# A nanobody against a DUF503 protein

The target is a DUF503 domain-containing protein from Myxococcota, and the sequence used here may be a single domain of it. The binding site is a largely helical surface bordered by β-strands. The binder is a 118-residue nanobody, numbered sequentially along its chain rather than by an antibody scheme.

Target sequence: MIQRFCFVKLRDDEVATRGELAELLHAQLTSAGADAVIGLPADDSAARWDLSIVITAASLEAWNALAMLPAMTGVFDELAARSEVVKAWTFDAIR

Starting nanobody: EVQLVESGGGLVQPGGSLRLSCAASGYISSIAVIGWYRQAPGKGREFVAAIDSGGSTFYADSVKGRFTISRDNSKNTVYLQMNSLRAEDTAVYYCAALRPDGVRPTYWGQGTQVTVSS

Predicted structure:
């Protein structure tokens, strides 16, 4: 089981509406076939980020296939355009 | 830095075949997935096919059964064999690569023209 973590710092003019963006991202990622959970900062430990995105895939191969789909690349193109920083990591999930 | 160079485009009749090549150079250990997108005049860029570092292949529905992607690791080159070509396959074909830490392809070639016409 693979977890793909993405952490986002939005441009300043996008921060006020990040809740709306989070709902849009969840809808778009779900429509593209991704199993995604979107988060907002819960406390100061997350304060340098505006959004978290966790995508679960059955394998690295499944994630690689998903990542190249136009629906997925389109979501992340638009996200990158609204963002100062997008960082991502891929982990093998341990139960 | 990774450089991608496409070759093999050209003019071909409907039903014909072409083989595209994408030669990768530079820090190629930073490529998780490499593949092909295409863009026809007046349209958006669309995904065609890709291969990952483990050798798994992925295809758009519109090309399944007609196109085959492969890789020669000794030459750091990815190939797209295009058979049974149709007029709708006419486009500029771009090689693109995704880093393991990337959220979208960040390395792109300059493109090679494929024209399917009588």
């Amino acid at each position: 089981m693979i977890q793909r973590f993405c952490f986002v710092k939005l441009r300043d003019d996008e921060v006020a509406t990040r809740g709306e963006l989070a709902e849009l991202l969840h809808a778009q990622l779900t429509s593209a076939g991704a199993d995604a959970v979107i988060g907002l900062p819960a406390d100061d430990s997350a304060a340098r980020w505006d959004l978290s995105i966790v995508i679960t895939a059955a394998s690295l191969e499944a994630w690689n296939a998903l990542a190249m789909l136009p629906a997925m690349t389109g979501v992340f193109d638009e996200l990158a355009a609204r963002s100062e920083v997008v960082k991502a990591w891929t982990f093998d999930a341990i139960r | 830095e990774v450089q991608l160079v496409e070759s093999g485009g050209g003019l071909v009749q409907p039903g014909g075949s072409l083989r595209l090549s994408c030669a990768a150079s530079g820090y190629i250990s930073s490529i998780a997935v490499i593949g092909w997108y295409r863009q026809a005049p007046g349209k958006g860029r669309e995904f065609v096919a890709a291969i990952d570092s483990g050798g798994s292949t992925f295809y758009a529905d519109s090309v399944k059964g007609r196109f085959t992607i492969s890789r020669d690791n000794s030459k750091n080159t990815v190939y797209l064999q295009m058979n049974s070509l149709r007029a709708e396959d006419t486009a500029v074909y771009y090689c693109a690569a995704l880093r393991p830490d990337g959220v979208r392809p960040t390395y792109w070639g300059q493109g090679t023209q494929v024209t399917v016409s009588s």

Every structure and change in binding described here is a computational prediction, not an experimental observation. Each variant is made from the current lead, the best design so far, and compared with it.

## The helical face, from Glu61 to Asp77

We begin with F58L. The binder's Phe58, in CDR2, lies against the target's Glu61, Asn64 and Ala65. The predicted verdict is strongly detrimental. No reliable bound arrangement emerges, perhaps because leucine cannot cover the helix as a broad, flat ring does.

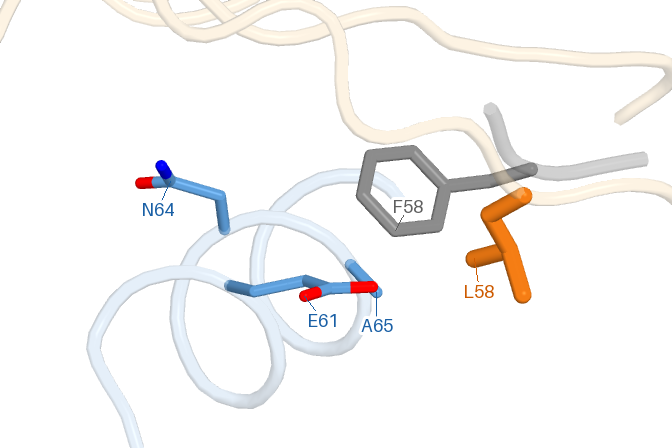
F58L beside target Glu61, Asn64 and Ala65, with the old side chain in gray, the new one in orange and target residues in blue. Here and below, any dashes link polar atoms that lie close in one sampled model; the description keeps to bonds found in a majority of the models.

R104K changes a CDR3 arginine that forms a salt bridge with the target's Asp77. Following this mutation, the modelled complex is about equally stable. Lysine keeps the bridge and also touches target Thr73 and Phe76, so the two positive side chains appear interchangeable. The starting design remains the lead.

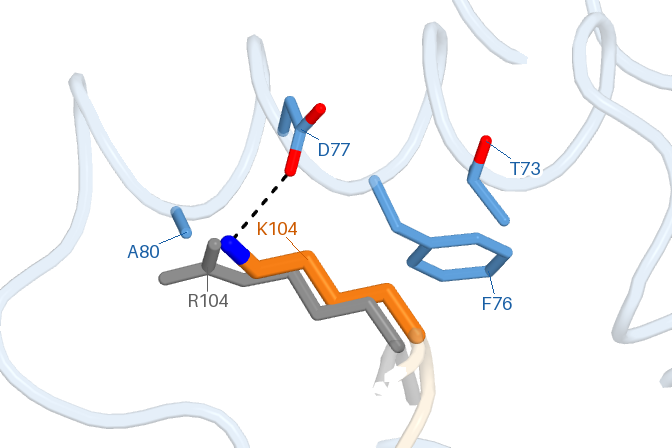
R104K with target Thr73, Phe76, Asp77 and Ala80.

V33F replaces a CDR1 valine that rests on the target's Asn64 and Met68. With it, binding is predicted to go down sharply. The nanobody has no dependable placement, which suggests that a ring is too bulky here.

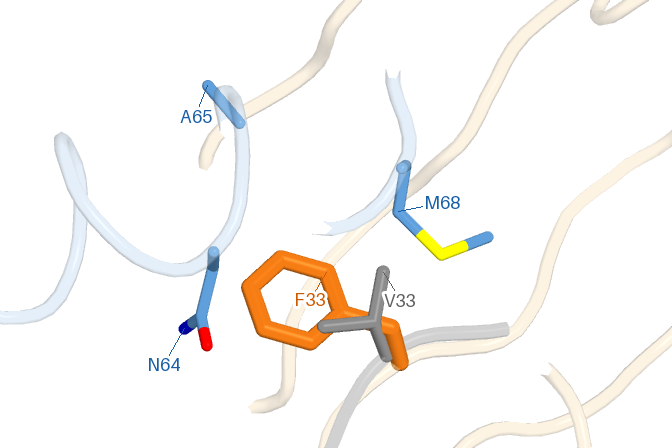
V33F, laid onto the earlier design's pose, with target Asn64, Ala65 and Met68.

R104V puts a hydrocarbon side chain in place of the arginine paired with target Asp77. If the binder takes it on, engagement is expected to be impaired. The binding mode becomes uncertain; valine probably leaves the carboxylate without a polar partner.

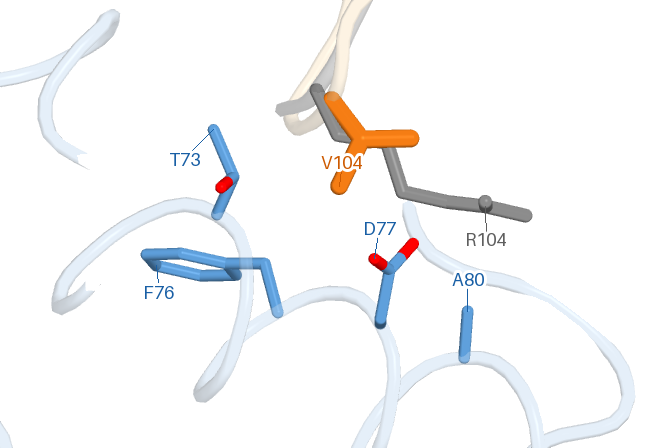
R104V with target Thr73, Phe76, Asp77 and Ala80.

A32V enlarges a CDR1 alanine that only grazes the target's Asn64. Predicted engagement wanes. The complex is no longer modelled with confidence, and so faint an original contact does little to explain why.

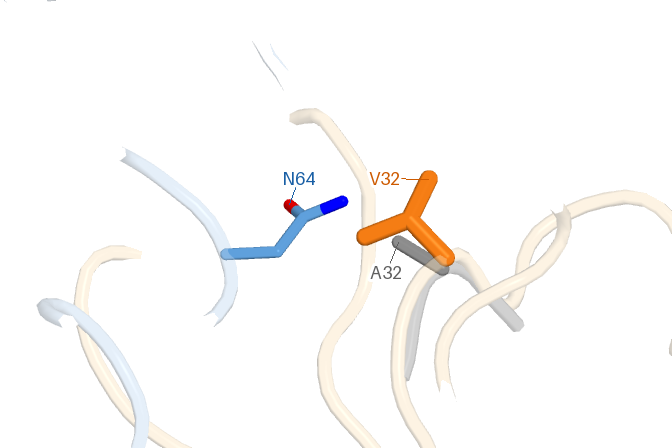
A32V beside target Asn64.

R104S exchanges the arginine that bridges to target Asp77 for a small, neutral residue. The computed verdict is beneficial, and this variant becomes the current lead. Serine hydrogen-bonds to Asp77 and sits against target Thr73. Taken with lysine and valine, this suggests that the position needs polarity but not charge. A short side chain may also lose less freedom on binding than a long one.

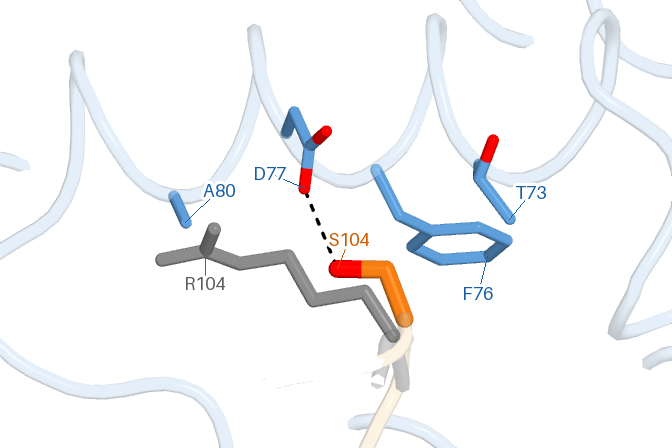
R104S with target Thr73, Phe76, Asp77 and Ala80.

## The helical contacts and the loops behind them

F58I, made on the lead carrying Ser104, replaces the ring that spans target Glu61, Asn64 and Ala65. Following it, the modelled complex is less stable. Isoleucine reaches only Ala65, so the likely cost is reduced coverage of the helix.

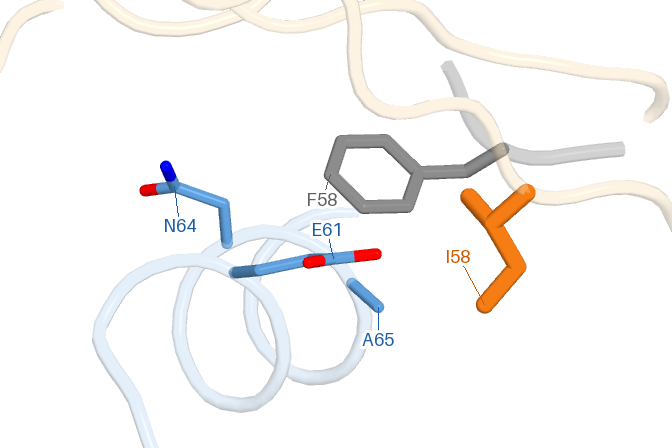
F58I with target Glu61, Asn64 and Ala65.

P105V alters a CDR3 proline nestled against the target's Met68 and Thr73. Binding is predicted to go down. Valine merely brushes Thr73, and the binder's neighbouring Ser104 no longer packs against that residue. Proline restricts the backbone, so it probably holds this stretch of loop in place as well as supplying contact.

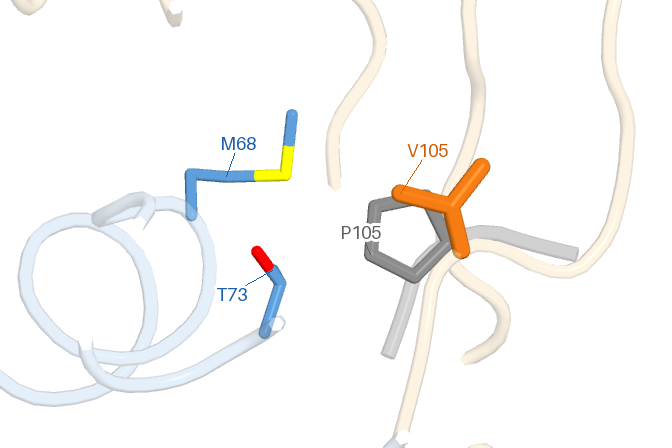
P105V with target Met68 and Thr73.

I34M changes a CDR1 residue that makes no lasting contact with the target. Engagement is expected to be impaired. Methionine makes none either, so the interface offers no explanation. This position usually points into a nanobody's core, and altered packing there could shift the loop.

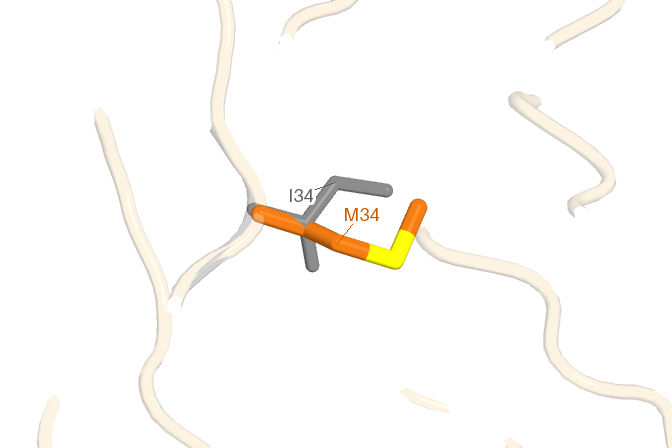
I34M, with no target residue close enough to be drawn.

## Around Asn64 and Met68

V33P substitutes the binder valine that meets target Asn64 and Met68. Predicted engagement falls steeply. No convincing complex forms in the model. Proline is close to valine in size but lacks a backbone NH and constrains the chain. With the phenylalanine result, this suggests that both side-chain fit and backbone geometry matter here.

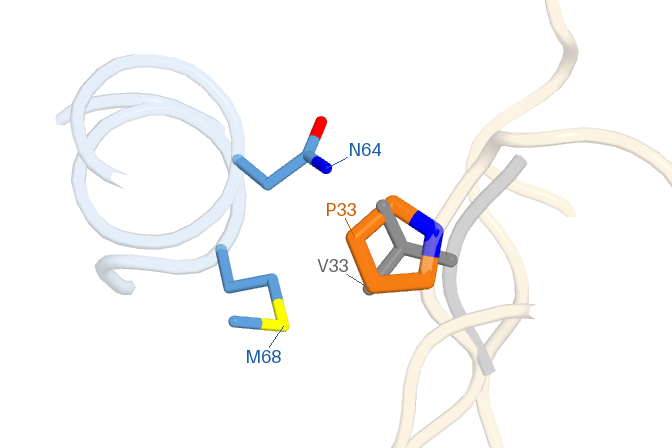
V33P with target Asn64 and Met68.

F58L is now tested in the Ser104 background, again replacing the ring over target Glu61, Asn64 and Ala65. The predicted verdict is strongly detrimental. As before, the binder finds no settled position, so the gain in CDR3 does not appear to compensate.

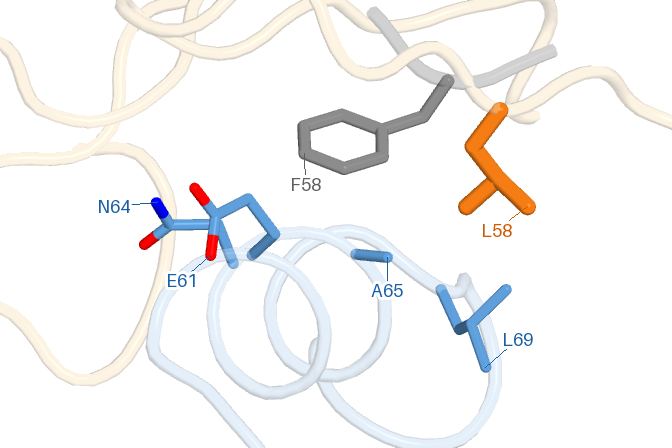
F58L with target Glu61, Asn64, Ala65 and Leu69.

F58P puts proline in place of the same phenylalanine and its contacts along the helix. Following it, the modelled complex is far less stable. Its geometry is unresolved; proline removes the aromatic surface and may also distort the binder's strand.

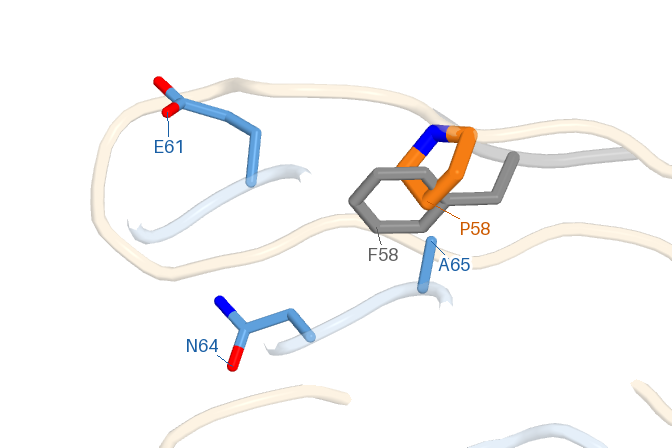
F58P with target Glu61, Asn64 and Ala65.

L98M changes a CDR3 leucine that presses against the target's Met68. With this mutation, binding is predicted to go down. Methionine retains Met68 and adds target Ala67, a reminder that touching more residues need not mean a better fit. Leucine's branched, less flexible shape may suit the space better.

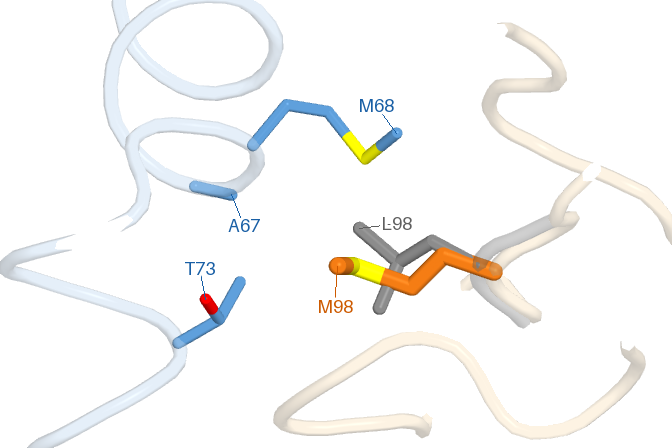
L98M with target Ala67, Met68 and Thr73.

L98G removes that side chain from target Met68 altogether. Engagement is expected to be severely impaired. The model cannot place the binder reliably. Glycine probably leaves a gap and loosens the loop, consistent with methionine, which still fills the space, costing less.

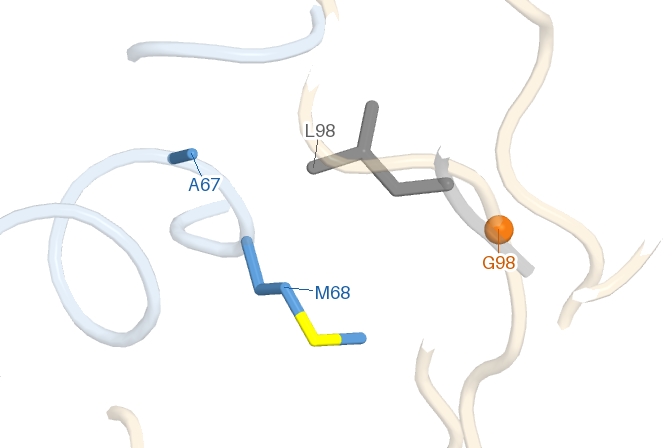
L98G with target Ala67 and Met68.

## CDR3 at the strands and CDR2 at the helix

P100K replaces a CDR3 proline whose backbone hydrogen-bonds to the target's Arg4. Predicted engagement intensifies greatly, and the variant becomes the current lead, carrying R104S/P100K. Lysine keeps the same backbone bond and gains no new contact, so contacts do not explain the improvement. Releasing proline's constraint may let the loop settle more comfortably.

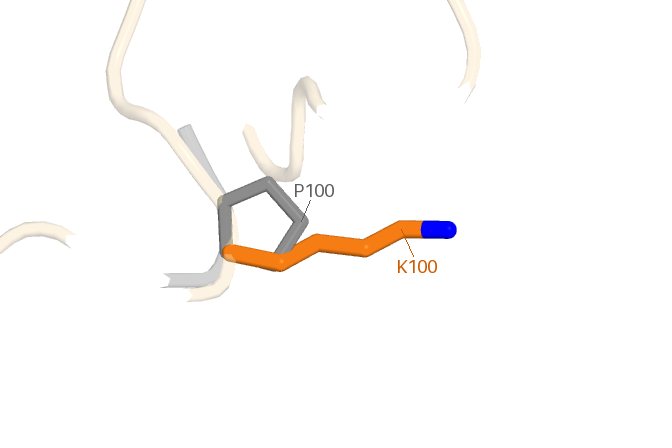
P100K, with no target residue close enough to be drawn.

F58Y adds a hydroxyl to the ring lying on target Glu61, Asn64 and Ala65. The computed verdict is strongly detrimental. Tyrosine keeps those contacts and gains a hydrogen bond to the backbone of Glu61. However, the binder's Ser56 loses its hydrogen bond to Glu61, and its Asp52 stops packing against Asn64. Accommodating the hydroxyl seems to displace the rest of CDR2, so an aromatic ring alone is not enough.

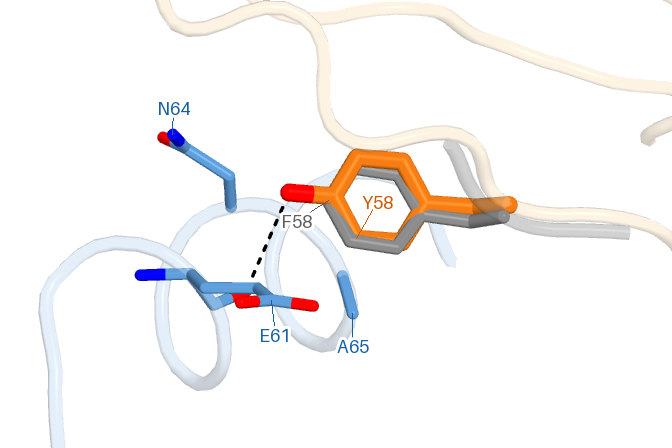
F58Y with target Glu61, Asn64 and Ala65.

V103M lengthens a CDR3 valine that contacts the target's Phe76 and Val86. Following it, the modelled complex is more stable, and the variant becomes the current lead. Methionine keeps Phe76, gives up Val86, and reaches target Arg4, Cys6, Trp63 and Ala88. Its long, flexible side chain probably fills a mostly hydrophobic recess between helix and strands that valine only begins to enter.

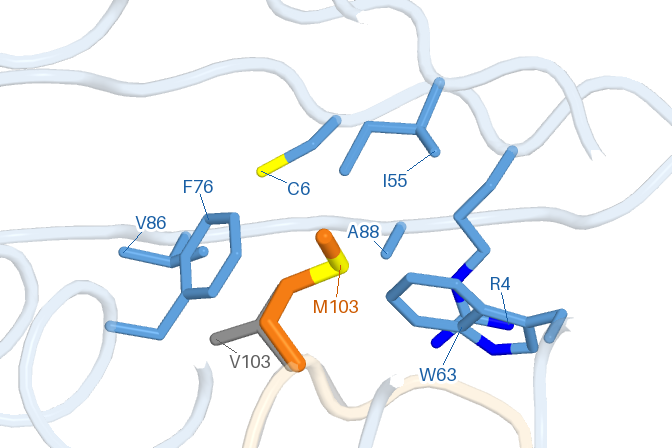
V103M with target Arg4, Cys6, Ile55, Trp63, Phe76, Val86 and Ala88.

## The whole interface

The best design overall is P100K/V103M/R104S, with all three mutations in CDR3. It is predicted to bind far better than the starting nanobody, and its interface is modelled with confidence.

Final nanobody: EVQLVESGGGLVQPGGSLRLSCAASGYISSIAVIGWYRQAPGKGREFVAAIDSGGSTFYADSVKGRFTISRDNSKNTVYLQMNSLRAEDTAVYYCAALRKDGMSPTYWGQGTQVTVSS

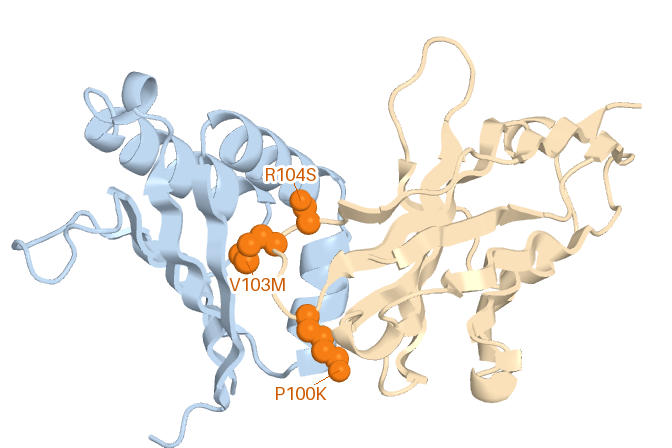
The final complex, with the target in pale blue, the binder in pale orange and the side chains that differ from the start as orange spheres.

The predictions favor a close hydrophobic fit around the target's Met68, supplied by the binder's Val33, Leu98 and Pro105 together with the untested Tyr37, Phe47 and Ala50. Along target Glu61, Asn64 and Ala65, they favor phenylalanine at binder position 58, with Asp52 and Ser56 left free to hydrogen-bond to the helix.

In CDR3, they favor a long hydrophobic side chain at 103 reaching toward target Trp63 and Phe76, and a small hydrogen-bond donor at 104 facing target Asp77. Lysine is preferred to proline at 100, where the contact with target Arg4 runs through the backbone, as it does at Gly102.

The predictions argue against aliphatic residues, proline or tyrosine at binder position 58, phenylalanine or proline at 33, methionine or glycine at 98, and valine at 104 or 105. They also favor leaving the binder's Ala32 and Ile34 alone, even though these make little or no contact with the target.